Mutations in an antibody Fv against a MoaD/ThiS family protein

Target, a MoaD/ThiS family protein from Actinomycetaceae: MRITIRYFAAASAAVGTESAVIEVADDSNETVVDLVRRSTDRDIDDLLAASSFLVNEELVDAQATLAQALGASSLSDEAVTSVADRSGIRLDVLPPFAGG

Starting Fv: VH: EVQLQESGPSLVKPSQTLSLTCSVTGDSVTSAHWSWIRKFPGNKLEYMGYISEDGVRVYHPSLKSRISITRDTSKNQYYLQLNSVTTEDTATYYCARGQLDYWGQGTSVTVSS VL: DIVLTQSPATLSVTPGDSVSLSCRASQSVYSYLHWYQQKSHESPRLLIKYASTRVSGIPSRFSGSGSGTDFTLSINSVETEDFGMYFCQQALRAVTTFGGGTKLEIK

Modelled complex:
């Protein structure tokens, strides 16, 4: 399946784009943070350690798998494929504000 | 059945802009991401970039300063614009869908005086 | 950048031979590696996705294996229509790269 990653604020500057599309295998056990890390050639580990993550507008644990973040046991689950087809799957990277 | 067809000039002079069109049938340019790939003499393939379902553009870093990928949803077409071409941009240019599962036939472009 | 190195550059065989084509990645791509065939005057055709999954309509003589950095495309009993270029592609990154290709030619 394909997912869209959106990089907000400092994350956009660190990656060099506001959005990317990556492929995710149907049997993937990659975590949310793993997916963001591999989306780019840039070293963003410090950014990721400080960031929060949303999957389809719901806050998720950085160490959750994508399936867990979507409330499923597998990315092949019909509930997951239905969401992907209907509205798509978005992963948002939200770094902390600079003043805080 | 998804089909893609490239069109545009076969000869472009150095320093000019290369402009290509991909016409898509059997799918919508808003339902997937759409890519441009080129094959150089010597069979090297280079992924140039894409335009996403939402219209977001992502480019290969080496081309970012001179490439533009756009679309026209009313014509179901998307476009490649490559500025300031040199003879090293001579290649066969392909449009392709998504995970590169559907490709156009390719169009040969020569950059020469 | 992830560099994909394909070997050999050229492989000369007789129809009926079984062959293996190598693709090596400069860093792990897990199973995010795809294989393409390109015959003369044609566009590339996706054969194998995610290292080992044959695309629908691809003959069973084609198979893929490997993970991480070392990948193999195998063709059991090469047919005359199989001659052409073969490319691997990493699909790990948002910006993908291709290997340099292996030319499969008649001996």
């Amino acid at each position: 399946m394909r997912i869209t990653i959106r990089y907000f604020a400092a994350a956009s500057a660190a990656v060099g784009t506001e959005s990317a599309v990556i492929e995710v295998a149907d049997d993937s056990n990659e975590t949310v943070v793993d997916l963001v890390r591999r989306s780019t050639d840039r070293d963003i580990d410090d950014l990721l350690a400080a960031s929060s993550f949303l999957v389809n507008e719901e806050l998720v644990d950085a160490q959750a798998t994508l399936a867990q973040a979507l409330g499923a046991s597998s990315l092949s689950d019909e509930a997951v494929t239905s969401v992907a087809d209907r509205s798509g799957i978005r992963l948002d990277v939200l770094p902390p504000f600079a003043g805080g | 059945e998804v089909q893609l067809q490239e069109s545009g000039p076969s000869l472009v002079k150095p320093s000019q802009t290369l402009s290509l069109t991909c016409s898509v049938t059997g799918d919508s340019v808003t339902s997937a991401h759409w890519s441009w790939i080129r094959k150089f003499p010597g069979n090297k393939l280079e992924y140039m970039g894409y335009i996403s379902e939402d219209g977001v553009r992502v480019y290969h870093p080496s081309l970012k300063s001179r490439i533009s990928i756009t679309r026209d949803t009313s014509k179901n077409q998307y476009y490649l614009q490559l500025n300031s071409v040199t003879t090293e941009d001579t290649a066969t240019y392909y449009c392709a869908r998504g995970q590169l599962d559907y490709w156009g036939q390719g169009t040969s472009v020569t950059v020469s005086s | 950048d992830i560099v994909l190195t394909q070997s050999p550059a050229t492989l000369s065989v007789t129809p009926g031979d079984s062959v293996s084509l190598s693709c090596r990645a400069s860093q792990s791509v897990y199973s995010y590696l795809h294989w393409y065939q390109q015959k003369s005057h044609e566009s590339p055709r996706l054969l194998i996705k995610y290292a080992s999954t044959r695309v629908s309509g691809i003959p069973s003589r084609f198979s893929g294996s490997g993970s991480g950095t070392d990948f193999t495309l195998s063709i059991n009993s090469v047919e005359t229509e199989d001659f052409g270029m073969y490319f691997c592609q990493q699909a790990l990154r948002a910006v993908t790269t291709f290997g340099g290709g292996t030319k499969l030619e008649i001996k």

The site comprises the target strand S19–V24, strand residues R2 and T4, helical R38 and S39, and loop residues including A25, E30 and D41. VH faces R2 and V21, while VL covers E23–A25, E30 and R38–D41. Binder residues are marked VH or VL and numbered sequentially along each chain; unmarked residues are the target's.

All structures and binding effects here are computed, and none is measured. Each trial starts from the best design so far, called the parent.

Trial 1. Computationally, the binder carrying VH D54E and VH V56A binds more favorably than the starting Fv and becomes the parent. In CDR-H2, the longer glutamate just reaches T4, where aspartate has no lasting contact, and alanine gives up most of valine's packing against S19. These marginal contacts do not explain the gain, and neither mutation can be credited alone.

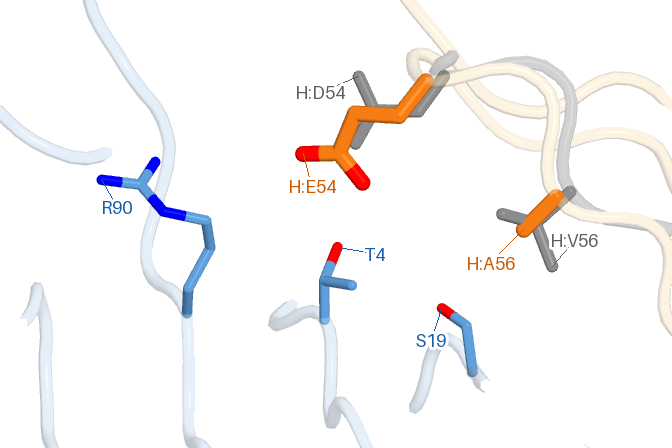
VH D54E and VH V56A with target T4, S19 and R90, showing old side chains in gray, new ones in orange and target residues in blue. In every panel, a dashed line is a polar contact in that particular model; the discussion ignores those that don't recur across predictions.

Trial 2. The variant with VH R57G and VL Y32K is predicted to lose much of its affinity. In the parent, VH R57 only grazes T17, whereas VL Y32 in CDR-L1 lies against V24, A25, E30 and R38 and hydrogen-bonds to E30, R38 and the A25 backbone. The variant cannot be placed reliably on the target. Losing the tyrosine is the likelier cause, though it is not isolated here.

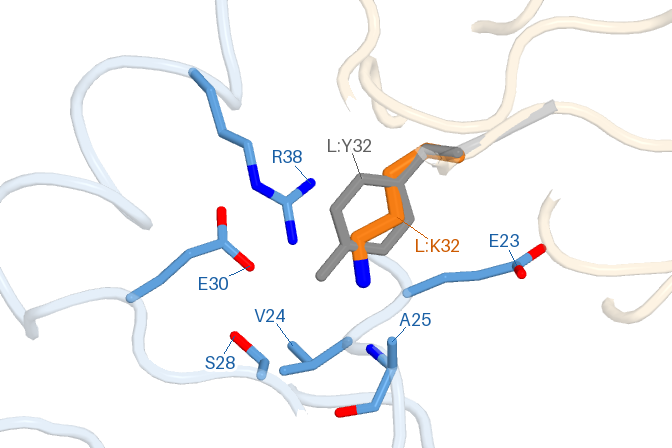
VL Y32K laid onto the parent's pose, with target E23, V24, A25, E30 and R38.

Trial 3. The modelled interface after VH Y50N and VL L92S is about as stable as before, and the parent stays. Asparagine in CDR-H2 loses the tyrosine's hydrogen bond to the V21 backbone and nearly all its packing with A20 and V21. Serine in CDR-L3 keeps the backbone hydrogen bond to R38 without leucine's packing. Other contacts rearrange, and new ones, such as VL Y30 against R38, may compensate.

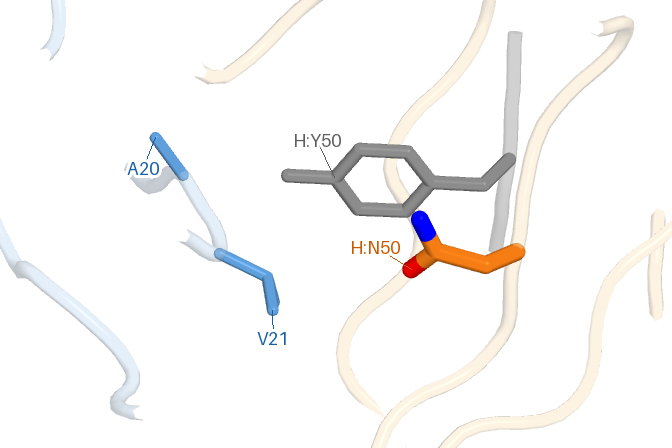
VH Y50N with target A20 and V21.

Trial 4. Following VL Y50E, the target is expected to be bound far worse than by the parent. This CDR-L2 tyrosine hydrogen-bonds to E23 and rests on A25, while the variant has no dependable binding geometry. Repulsion between the new carboxylate and E23 is a reasonable inference.

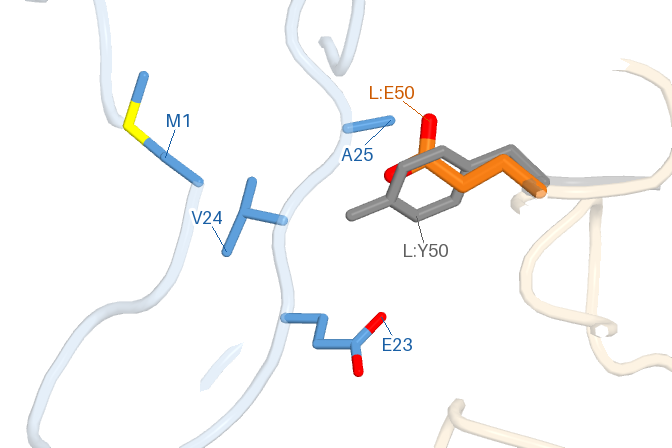
VL Y50E with target M1, E23, V24 and A25.

Trial 5. By the model's reckoning, the VH Y50F variant is a far weaker binder than the parent. Phenylalanine lacks the hydroxyl that bonds to the V21 backbone, and no convincing complex forms. Since asparagine is tolerated in trial 3, the problem may be a nonpolar ring that shields this backbone from water without offering it a partner.

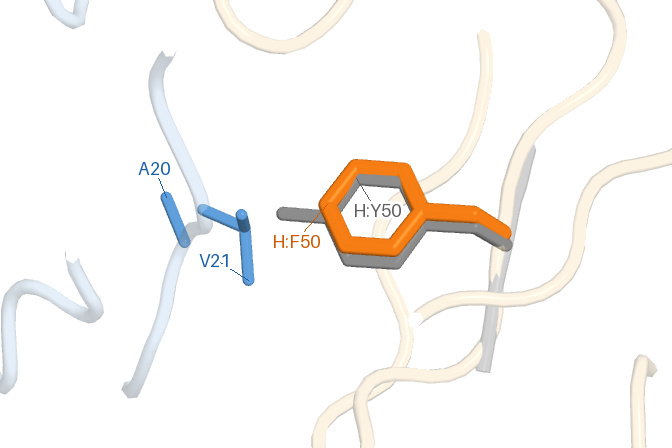
VH Y50F laid onto the parent's pose, with target A20 and V21.

Trial 6. In the computation, the binder carrying VH H33D compares favorably with the parent and replaces it. Histidine in CDR-H1 lies against R2 and V21; aspartate instead forms a salt bridge with R2. VH E54 also gains a salt bridge to R2 and a hydrogen bond to T4, while VH Q99 stops packing against R2. Two carboxylates around the arginine's positive charge plausibly account for the gain.

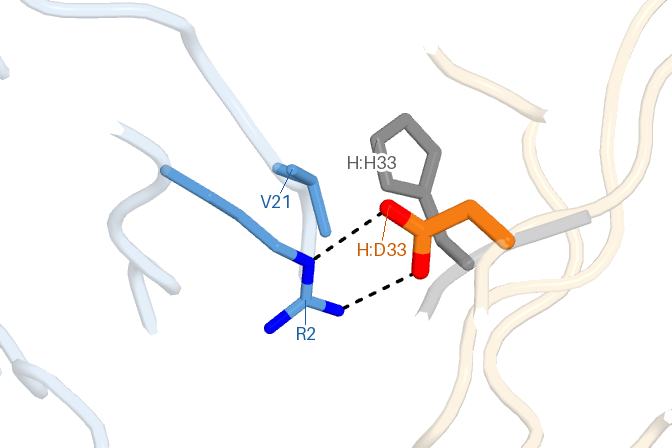
VH H33D with target R2 and V21.

Trial 7. The VL Y30R variant is predicted to gain affinity and is carried forward. Tyrosine at this CDR-L1 position hardly reaches target E30, whereas arginine packs against it and forms a salt bridge. The long, basic side chain probably suits this acidic loop residue better.

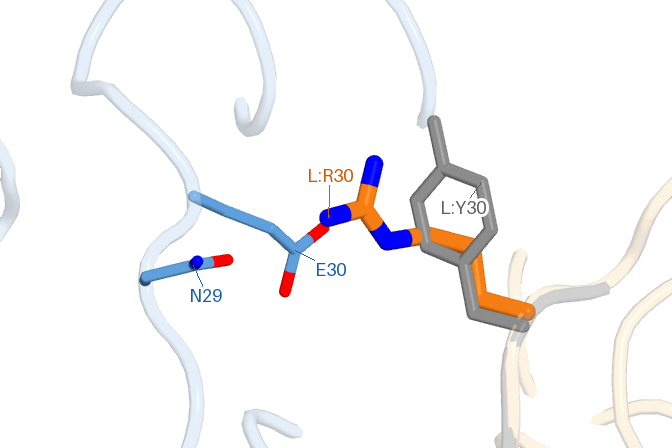
VL Y30R with target N29 and E30.

Trial 8. After VH E53N and VL L92F, the computed interface is roughly as stable as before, and neither mutation is kept. Asparagine in CDR-H2 trades a glancing contact with R2 for one with T4. Phenylalanine reproduces leucine's packing and backbone bond with R38. VH E54 loses its bonds to R2 and T4, perhaps offset by new R2 contacts from VH G98 and VH Q99.

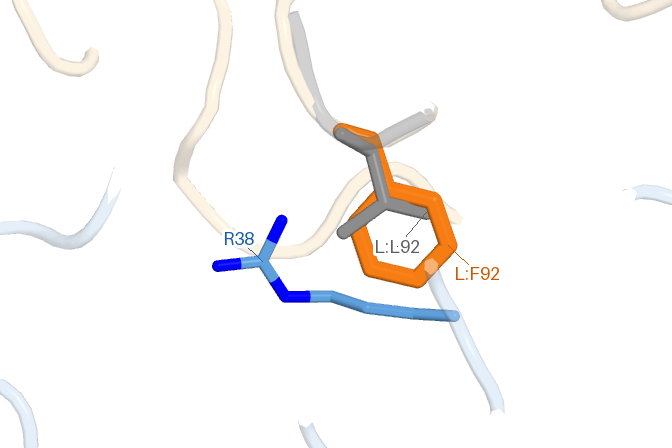
VL L92F with target R38.

Trial 9. Following VH Q99T and VL R30K, the target is expected to be bound about as well as by the parent, which is retained. Threonine in CDR-H3 loses only a faint contact with E23. Lysine preserves the salt bridge to E30, although it packs less and sits near the like-charged R38. Either basic residue appears to serve.

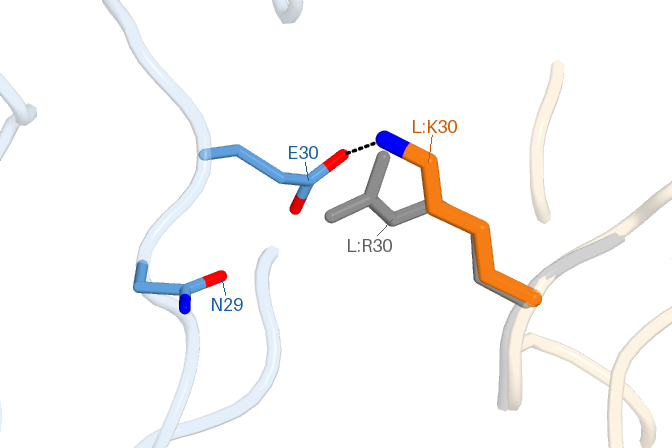
VL R30K with target N29 and E30.

Trial 10. By the model's reckoning, VH Y50F, now made in the current parent, gives a weaker binder. The ring still lies against V21, but the hydrogen bond to its backbone is gone, as is the salt bridge from VH E54 to R2. The penalty is smaller than in trial 5, and again suggests that a ring here needs its hydroxyl.

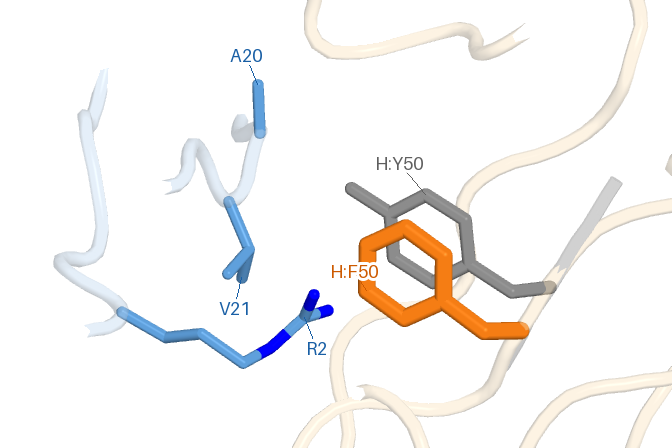
VH Y50F with target R2, A20 and V21.

Trial 11. Computationally, the binder carrying VH E54D and VL R30Y binds far less favorably than the parent. Both mutations restore starting residues. The shorter aspartate loses the R2 salt bridge and T4 hydrogen bond, and tyrosine loses the pairing with E30. Removing two salt bridges at once probably explains the drop, though their shares are unknown.

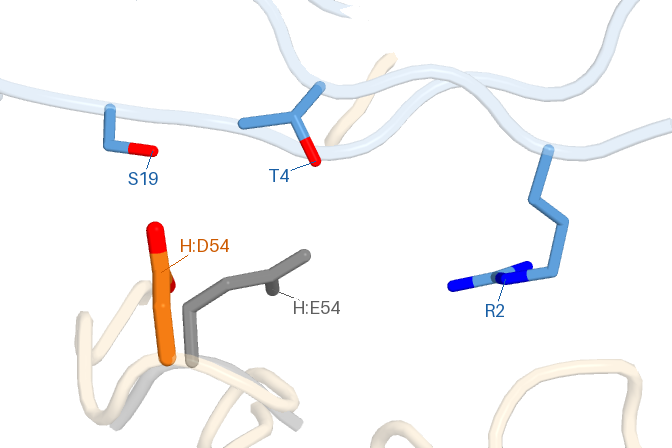
VH E54D with target R2, T4 and S19.

Trial 12. The VL Y50I variant is predicted to keep about the parent's affinity and is not adopted. Isoleucine forgoes the hydrogen bond to E23 but packs against both E23 and A25. Set beside trial 4, this suggests that uncharged packing suffices where an acid is poorly tolerated.

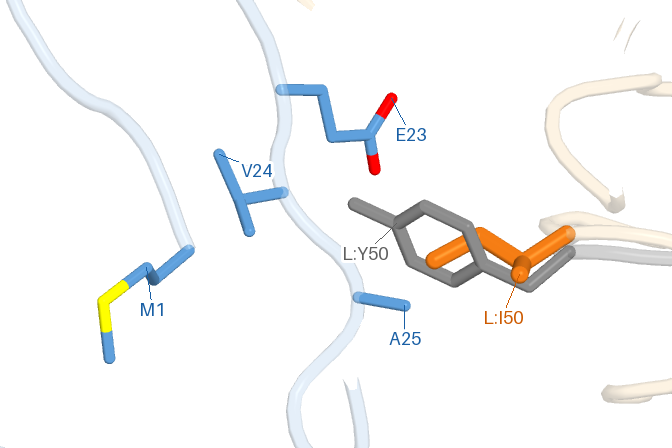
VL Y50I with target M1, E23, V24 and A25.

Trial 13. The modelled interface after VL L92I is plausibly as stable as before, so the parent stands. Isoleucine keeps both the packing and the backbone hydrogen bond with R38, and VL R30 gains a salt bridge to D34 without evident benefit. A bond made through the main chain would explain this position's tolerance.

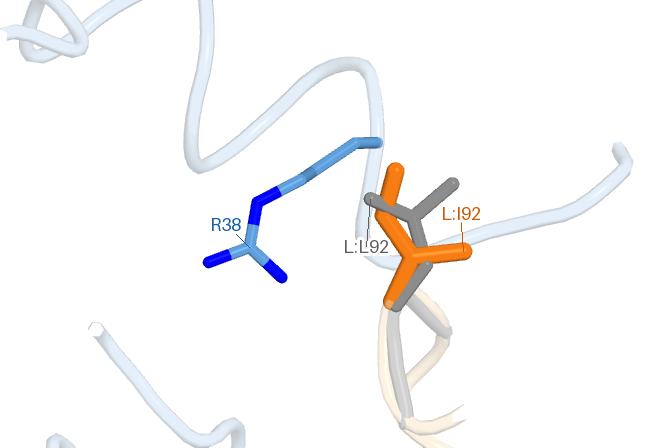
VL L92I with target R38.

Trial 14. Following VL Y32W, predicted binding is far worse than the parent's. No reliable pose emerges. Tryptophan is bulkier and lacks the phenolic hydroxyl, so it probably cannot reproduce tyrosine's fit and hydrogen bonds among A25, E30 and R38.

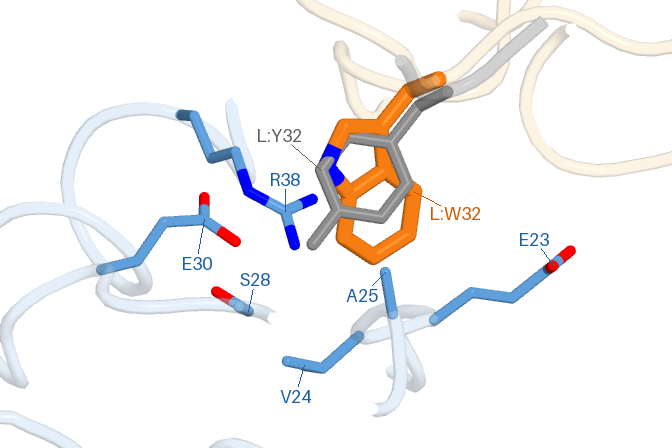
VL Y32W laid onto the parent's pose, with target E23, V24, A25, E30 and R38.

Trial 15. The model rates the VL Y32L variant a much weaker binder than the parent. Leucine lies against E23 and V24 but loses all of tyrosine's hydrogen bonds and its packing with A25, E30 and R38. Hydrophobic contact alone appears insufficient here.

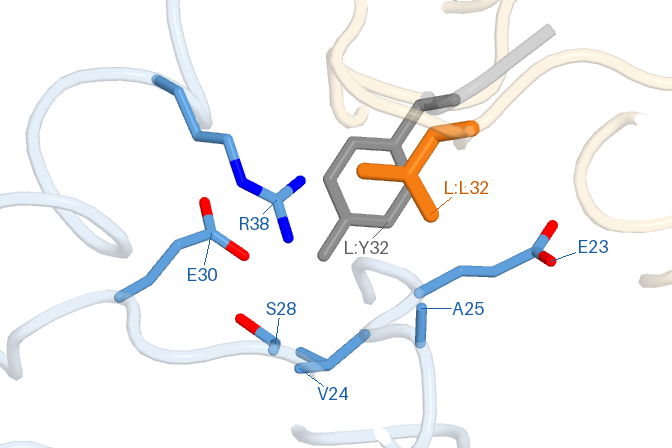
VL Y32L with target E23, V24, A25, E30 and R38.

Trial 16. Computationally, the binder carrying VH D33W and VL L92E compares very unfavorably with the parent. Tryptophan contacts R2 and V21 but cannot form aspartate's salt bridge. VH E54 leaves R2 and T4 to pair with R90, and VH K64 loses its bond to the G16 backbone. Because VL E92 keeps leucine's contacts with R38, the tryptophan is the likelier cause, though it is not tested alone.

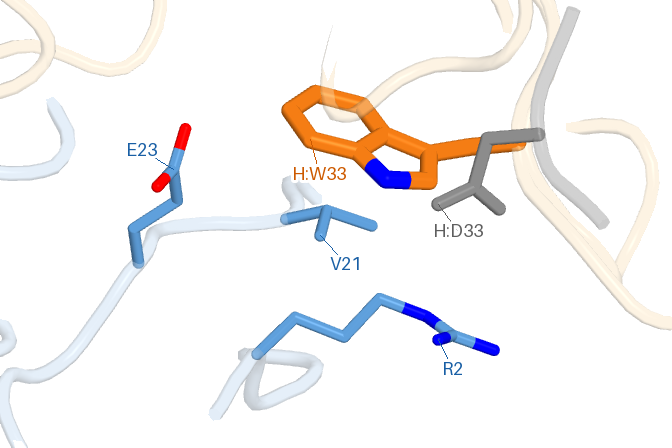
VH D33W with target R2, V21 and E23.

Trial 17. The variant with VL R30H and VL Y50L is expected to roughly match the parent's affinity and is not kept. Histidine only brushes E30, and leucine rests on A25 without bonding to E23. The contacts do not explain why losing both polar interactions costs so little.

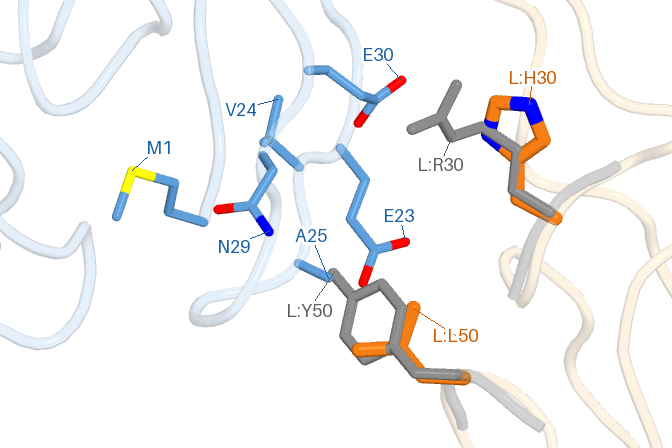
VL R30H and VL Y50L with target E23, V24, A25, N29 and E30.

The best design is that of trial 7, which carries VH H33D, VH D54E, VH V56A and VL Y30R. It is predicted to bind far better than the starting Fv, with a confidently modelled interface.

Final Fv: VH: EVQLQESGPSLVKPSQTLSLTCSVTGDSVTSADWSWIRKFPGNKLEYMGYISEEGARVYHPSLKSRISITRDTSKNQYYLQLNSVTTEDTATYYCARGQLDYWGQGTSVTVSS VL: DIVLTQSPATLSVTPGDSVSLSCRASQSVRSYLHWYQQKSHESPRLLIKYASTRVSGIPSRFSGSGSGTDFTLSINSVETEDFGMYFCQQALRAVTTFGGGTKLEIK

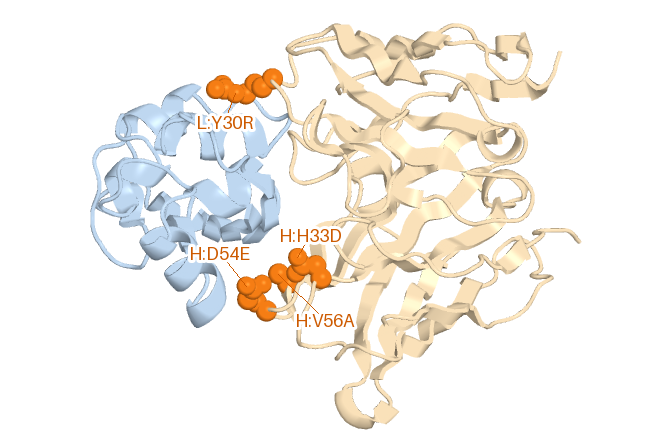
The final complex, with the target pale blue, the binder pale orange and side chains that differ from the start as orange spheres.

The predictions favor a binder that complements the target's charges around two tyrosines. VL Y32 bridges A25, E30 and R38, and every variant replacing it fares far worse. VH Y50 bonds to the V21 backbone, although asparagine is tolerated there in one double mutant. Target R2 is best met by aspartate at VH 33, supported by glutamate at VH 54. Target E30 favors arginine or lysine at VL 30, though the histidine variant suggests that the salt bridge is not essential. VL H34, VL R93 and VL A94 add polar contacts with E23 and R38–D41 but remain untested.

There is more freedom at VL 50, which accepts tyrosine or a branched hydrophobic residue, and at VL 92, which bonds through its backbone. The predictions argue against replacing VL Y32, placing glutamate at VL 50 or phenylalanine at VH 50, reverting VH 54 and VL 30 together, and, less certainly, putting a bulky aromatic residue at VH 33.